The target is a competence protein CoiA nuclease-like domain-containing protein from Streptomyces, or possibly one domain of it: MFHKELGAINLSELDLTSAGDRRLWESLHGKTVRGDLECLECRENDPGCPQWMFLRLWKGRPVAVHYSTGIRHPTAPESPRHKALKERIARVAEHAGFSADLEACAADGRRRTDVLVHGENGLQLGCEIQLSYATAHAVAKRSDIARADGLTPLWTTDDIGAPLIERTPWARIDKMPLEAFSSGNALLVRGGVKGLNLKKCDSRNPLLILSG

The starting design is a 94-residue minibinder: SVIDEVFAQLDLDGYSDAEREIFEQYKNALVDGDDAAIDEILESDQVEGLANVLANEFSWVLEANPNASPKEIIQMVKMKMDIWAGLAGEESSQ

Modelled complex:
Amino acid sequence: MFHKELGAINLSELDLTSAGDRRLWESLHGKTVRGDLECLECRENDPGCPQWMFLRLWKGRPVAVHYSTGIRHPTAPESPRHKALKERIARVAEHAGFSADLEACAADGRRRTDVLVHGENGLQLGCEIQLSYATAHAVAKRSDIARADGLTPLWTTDDIGAPLIERTPWARIDKMPLEAFSSGNALLVRGGVKGLNLKKCDSRNPLLILSG
Amino acid sequence: SVIDEVFAQLDLDGYSDAEREIFEQYKNALVDGDDAAIDEILESDQVEGLANVLANEFSWVLEANPNASPKEIIQMVKMKMDIWAGLAGEESSQ
């Protein structure tokens, strides 16, 4: 891992019976904040998206642990459909006269945006693609992080049951094969202007209303 | 068009005739891809009336941009509509 002031630190080489190594450990353990310790393995694999760590003892041994994020695991494969739609949204944005960045990361490592669209006057639209199941909590958390970074979120899904209404601006498309996304064929797009204002109920199956 | 379908969901009966008129001009400019018409709206004295309609109907703009100006509200809604139109294969030619 890498410390901003101390440089590279190898926890596997720490010997806590050594006074010097024990002082180094005690100077860091429980005393760092997000942004102090970067994972070097994640930096090597994805240098544009820093991953922050904190220290703990596991069975008496020094270990580094990643801070929780809303980002997909860096080694998880992206589906071809997700990749194709992401690239299509970027092309669409550029065709409309905006600039677009794929896989834009926040410096604090809390956010990786599928397509970041830049408008005039510093306006930013954070486009997210959701082609798999997501919980309402996960959608809300990722959208709140984007808003805190000054991004307006826009979610695109092909899942009629996706929990997007009242949580984020959204678009719904029909389920389409990979070729429909990559070839530039017209998509049937639906989206809500207003969401249903959901009230909490005792039901374990809250109903979301998607408009289009 | 996808823009017409989205905007048809709105109930504008509670707005003034002036607010409905500028909103219709904005919608038509978006549908036609007429960026010059959008620029004229942004520089007109009708900009605050249009921004009022859009902020009420697209409340997520202010949730993400609580200090957004009238022009910024209009531009953010335009960005969203341009993306949707592009996905739908609808030309934004001008």

The site is a largely hydrophobic surface that includes the target's strand residues V117, L123, T152, L154 and V189, along with a helix carrying R88 and H95. The binder's sixth helix lays M76, M79, K80, W84 and L87 across it, while its fifth helix and the following loop approach target P169 and R147. All structures and outcomes here come from computation, not from experiment. Each candidate edits the best binder so far, called the baseline.

The first candidate, F to L at position 58, is a far poorer predicted binder. In the baseline, this loop phenylalanine rests against target V193, whereas with leucine the binder cannot be placed reliably. That leaves no new contacts to explain the drop.

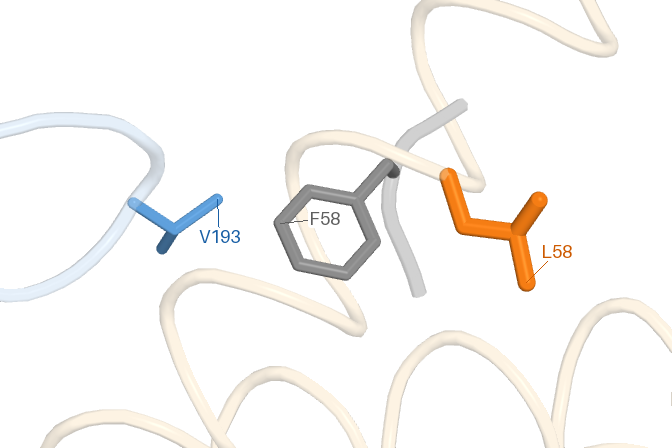
F to L at position 58 beside target V193, with the old side chain gray, the new one orange and the target blue. In every panel, a dashed line is a polar contact in that particular model; the description keeps to bonds found in a majority of the models.

With Y to F at position 26 and A to L at position 68, predicted affinity rises. Position 26, in the second helix, has no lasting target contact either way. In the loop at 68, leucine just reaches target L123, which alanine did not. This hydrophobic touch may help, though the edits are not separated. Both enter the baseline.

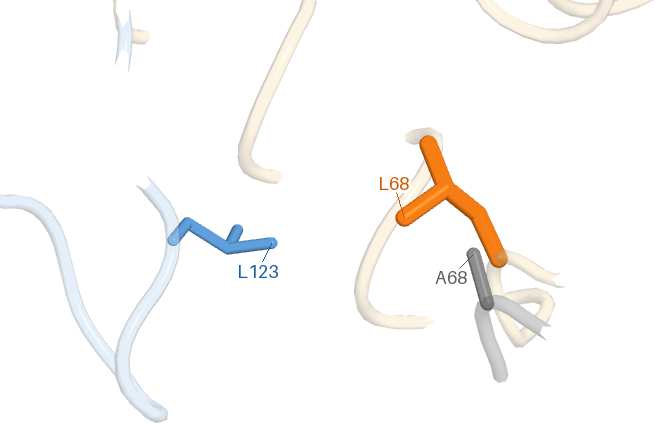
A to L at position 68, with target L123.

Combining Q to E at position 9 with A to D at position 64 is expected to reduce affinity. Position 9 loses its light touch on target G191 and G192. Loop residue 64 moves from target T152 to P153 and P169, perhaps poor surroundings for a charge. The salt bridge from binder E57 to target K194 also disappears.

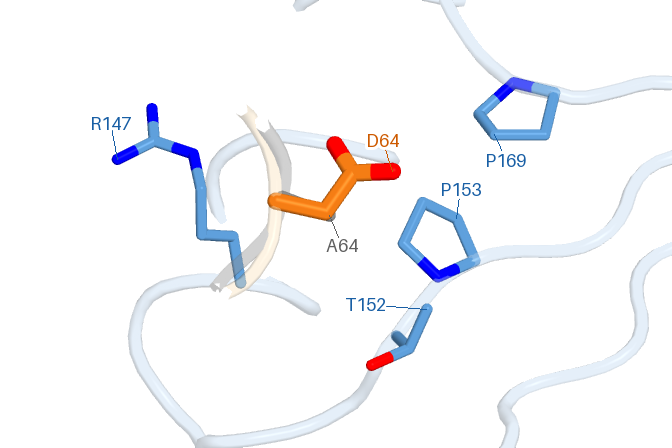
A to D at position 64, with target R147, T152, P153 and P169.

V to I at position 6 with M to K at position 76 comes out behind in the prediction. Isoleucine only grazes target V193, where valine was well seated. Lysine keeps methionine's contacts with target L123 and T152 and adds a hydrogen bond to T152, but binder S59 and W60 lose theirs to the target backbone. A charge may be unwelcome beside the target's leucine, although either edit could be responsible.

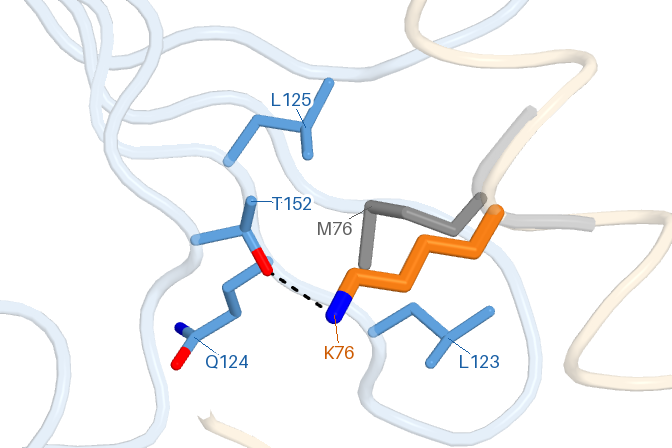
M to K at position 76, with target L123, Q124, L125 and T152.

E to D at position 43 with M to L at position 76 leaves predicted affinity about the same, and the baseline stands. Position 43 has no steady partner on the target. Leucine meets target L123 and T152 as methionine does, suggesting that a similarly sized hydrophobic side chain serves equally well.

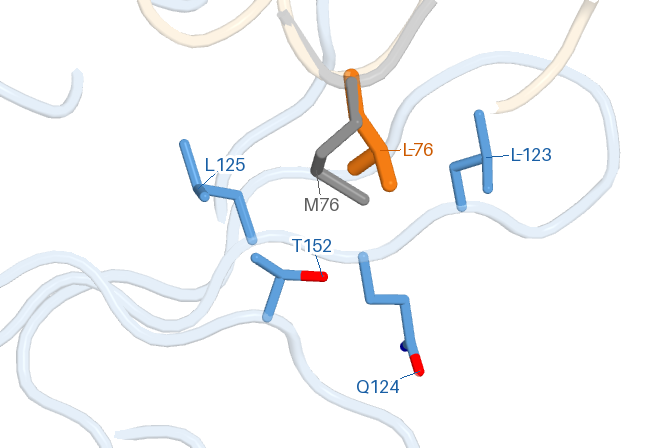
M to L at position 76, with target L123, Q124, L125 and T152.

W to S at position 84 with L to W at position 87 is predicted to weaken binding greatly. Binder W84 spans target L154, A171, V189 and G191. Of these, serine keeps only V189, while hydrogen bonding to target R88 and L187. Residue 87 leaves target I89 and L187 for a patch including V92, H95 and G184, and the binder sits differently. The original pair probably sets how the helix docks.

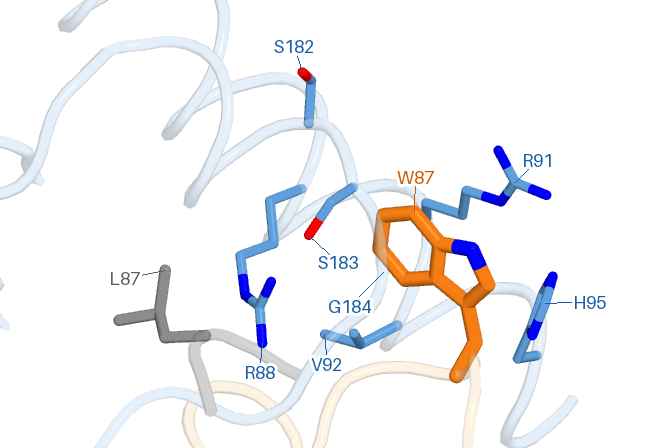
L to W at position 87, with the old binder overlaid on the new pose and target residues including R88, V92, H95 and G184.

E to D at position 91 makes little difference to the prediction and is not kept. The shorter loop side chain only brushes target H95, against which glutamate lay, so close contact there seems to matter little.

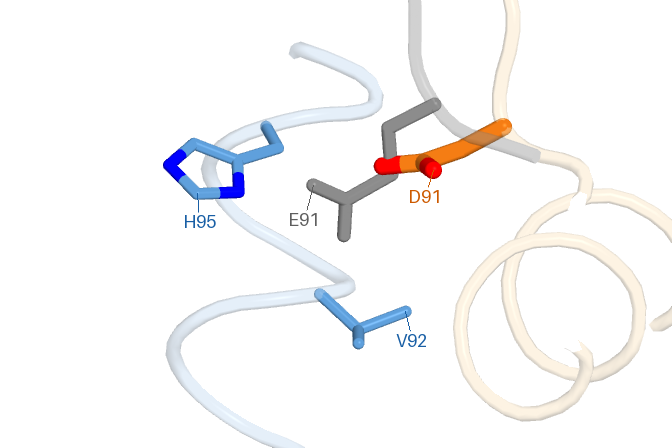
E to D at position 91, with target V92 and H95.

After A to Y at position 88, predicted affinity falls sharply. Alanine, on the sixth helix, lightly touches target A186, L187 and V189. Tyrosine presses against target I173, L187 and V189, but binder W84 loses V189, and binder S59 and W60 lose their hydrogen bonds to the target backbone. The ring seems to make room for itself at the expense of the existing fit.

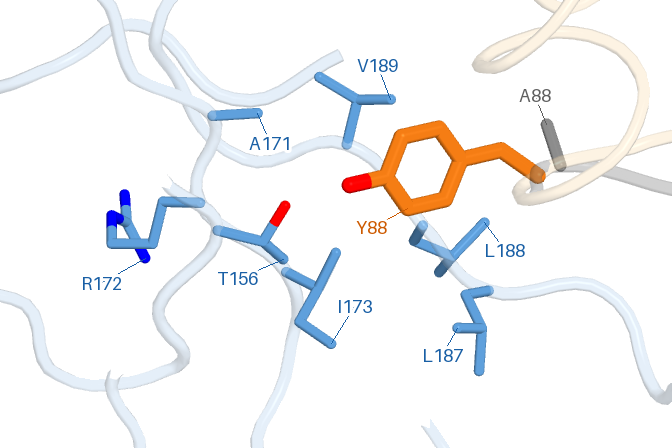
A to Y at position 88, with target residues including I173, L187 and V189.

Q to V at position 75 with K to Y at position 78 gives a much poorer predicted binder. In the baseline these sixth-helix residues respectively hydrogen bond to target N121 and skim target F98. The candidate has no dependable docked arrangement. Valine cannot make that side-chain bond and is less suited to a helix, but the cause remains uncertain.

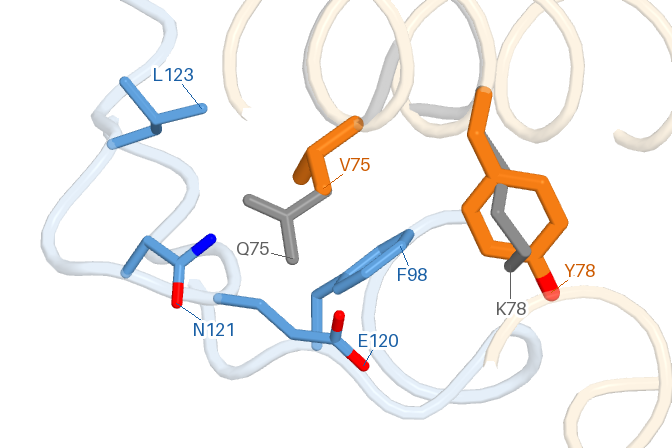
Q to V at position 75 and K to Y at position 78, with target F98, E120, N121 and L123.

On its own, M to W at position 76 is expected to reduce affinity. Tryptophan still meets target L123 and T152, but binder W60 trades target T152 and a hydrogen bond to V193 for contacts with E166 and R167. Since leucine is tolerated here, excess bulk is a plausible explanation.

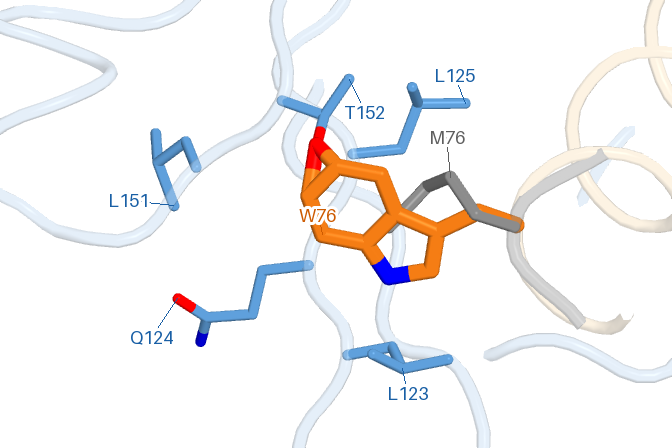
M to W at position 76, with target residues including L123, L125 and T152.

S to P at position 59 is predicted to strengthen binding. Serine's hydrogen bond to the backbone of target G195 goes, as does binder W60's to V193, and proline finds no stable partner. Further along, however, binder E63 gains a salt bridge to target R147, binder A64 settles against target G150, and binder N65 hydrogen bonds to that glycine's backbone. Proline restricts the backbone and may orient the fifth helix toward these partners. It joins the baseline.

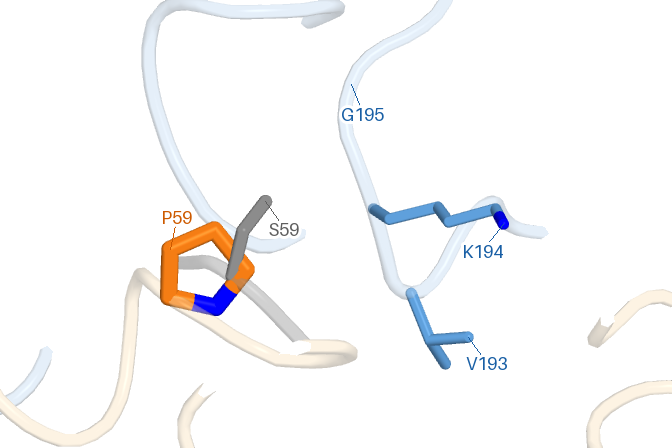
S to P at position 59, with target V193, K194 and G195.

With E to W at position 57 and G to I at position 86, predicted affinity falls. Position 57, in the fourth helix, exchanges its salt bridge to target K194 for contact with I209. Isoleucine lies against target V92, H95 and A96, where glycine scarcely met R88 and V92. The binder shifts and its D82 leaves target F98, so the added hydrophobic contact apparently does not repay what is disturbed.

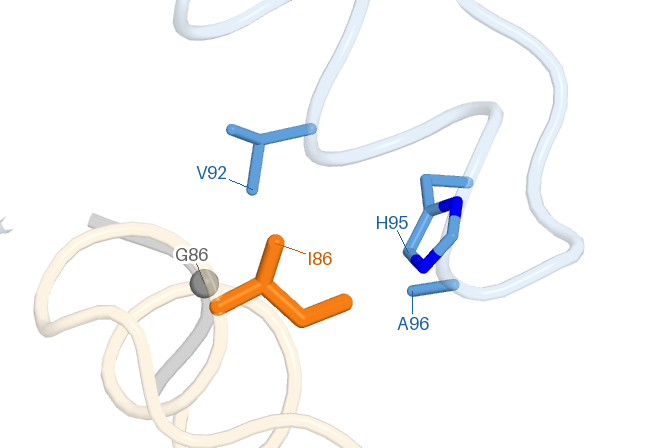
G to I at position 86, with target V92, H95 and A96.

The candidate with E to Q at position 57 and L to V at position 68 is a poorer predicted binder. The salt bridge to target K194 becomes a hydrogen bond, and the shorter valine no longer reaches target L123. Binder E63 and A64 also let go of target R147. Lost charge, lost reach or both could account for the result.

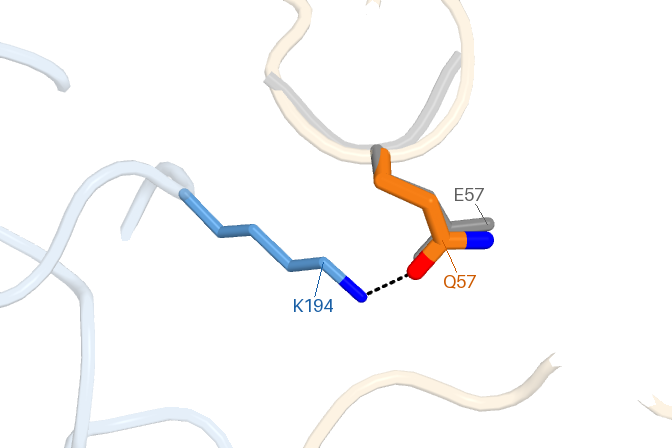
E to Q at position 57, with target K194.

E to A at position 72 comes out about level in the prediction, leaving the baseline unchanged. Glutamate, on the sixth helix, lies against target N121 and L123, while alanine only grazes L123. These contacts appear dispensable.

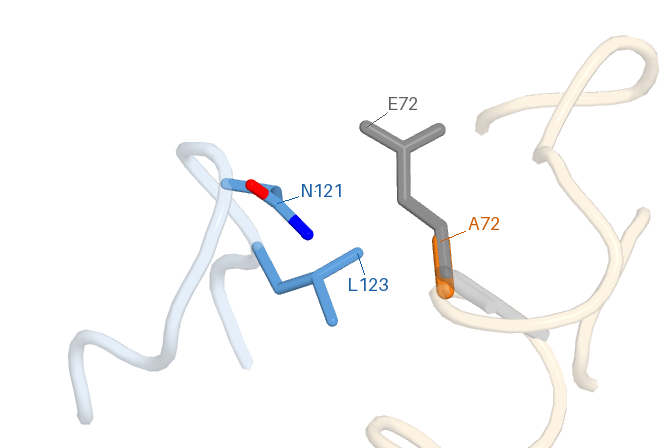
E to A at position 72, with target N121 and L123.

E to V at position 5 with F to N at position 58 is expected to enhance affinity. Position 5 has no regular target contact before or after, and asparagine gives up phenylalanine's contact with target V193. Binder W84 also leaves V193, while binder I83 gains target L154. The contacts do not clearly explain the gain, or why leucine at 58 fared so differently on an earlier baseline. Both edits are carried forward.

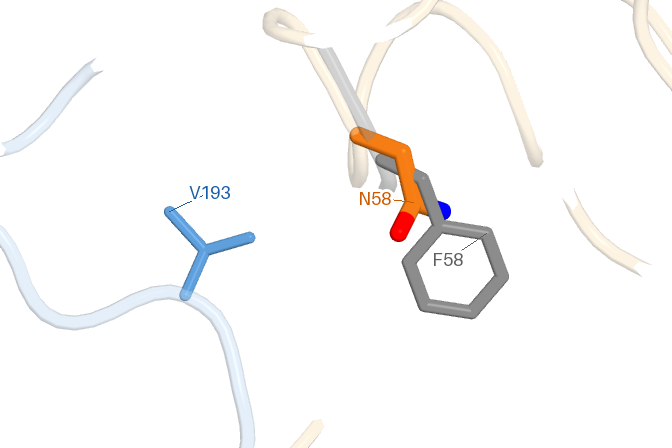
F to N at position 58, with target V193.

N to E at position 65 with E to K at position 91 comes out far behind in the prediction. Glutamate at 65 loses the hydrogen bond to target G150 and merely brushes L151 and T152, and binder E63's salt bridge to target R147 breaks. Lysine at 91 abandons target H95, with which glutamate was hydrogen bonding. Either site could contribute.

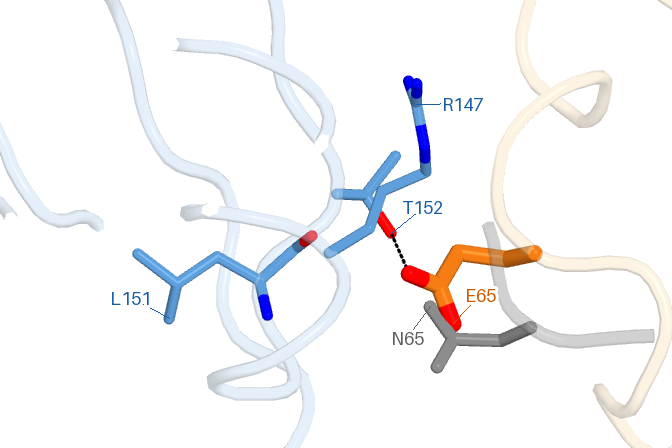
N to E at position 65, with the old binder overlaid on the new pose and target R147, L151 and T152.

Predicted affinity falls steeply with N to Q at position 65 and A to M at position 88. Glutamine touches target G150 without the hydrogen bond, and binder E63 again loses target R147. Methionine retains alanine's contact with target V189, but binder V2 loses its own. Though the edits are not separated, this fits a preference for asparagine's length at 65 and a small residue at 88.

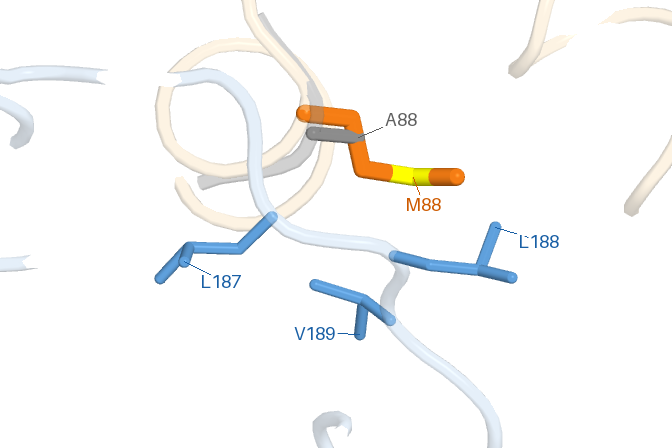
A to M at position 88, with target L187, L188 and V189.

K to G at position 80 with Q to Y at position 94 is predicted to weaken binding. The terminal residue has no consistent target contact in either form. Lysine lies along target L154 and P169, whereas glycine hardly reaches L125 and L154. The binder shifts, separating its I83 from target V117 and its W84 from target G191. Glycine probably removes useful hydrocarbon surface and loosens the helix.

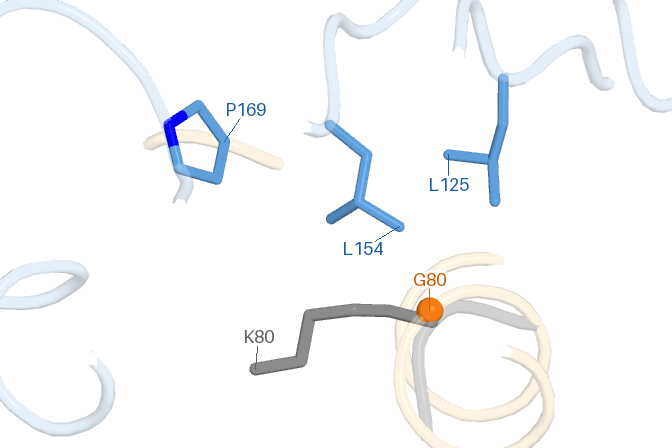
K to G at position 80, with target L125, L154 and P169.

The best design overall is a far better predicted binder than the start, with a confidently modelled interface. It carries E to V at position 5, Y to F at position 26, F to N at position 58, S to P at position 59 and A to L at position 68.

Its sequence is: SVIDVVFAQLDLDGYSDAEREIFEQFKNALVDGDDAAIDEILESDQVEGLANVLANENPWVLEANPNLSPKEIIQMVKMKMDIWAGLAGEESSQ

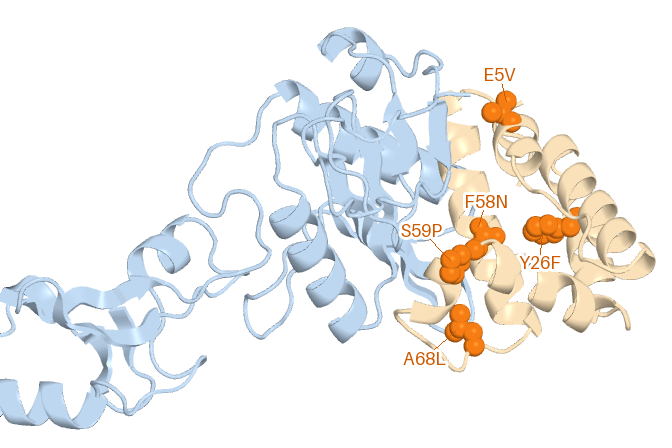
The final complex, with the target pale blue, the binder pale orange and side chains that differ from the start as orange spheres.

The predictions favor a binder whose sixth helix presents a closely fitted hydrophobic face. That means methionine or leucine at 76 against target L123 and T152, the long side chain of K80 and broad ring of W84 over target L154 and P169, leucine at 87 beside target R88 and I89, and a small residue at 88 against target V189. Binder M79 and I83 complete this face, though neither is varied, and binder Q75 supplies a hydrogen bond at its edge.

Around that face, the predictions favor proline at 59, glutamates at 57 and 63, asparagine at 65 for the backbone of target G150, and leucine at 68 for target L123. Of these, only the proline is tested alone. They disfavor bulky rings at 76 and 88 and, on the less certain evidence of paired edits, charge at 64 or 76 and small side chains at 80 or 84. Extra contact at one position is best avoided when it unseats the rest of the modelled interface.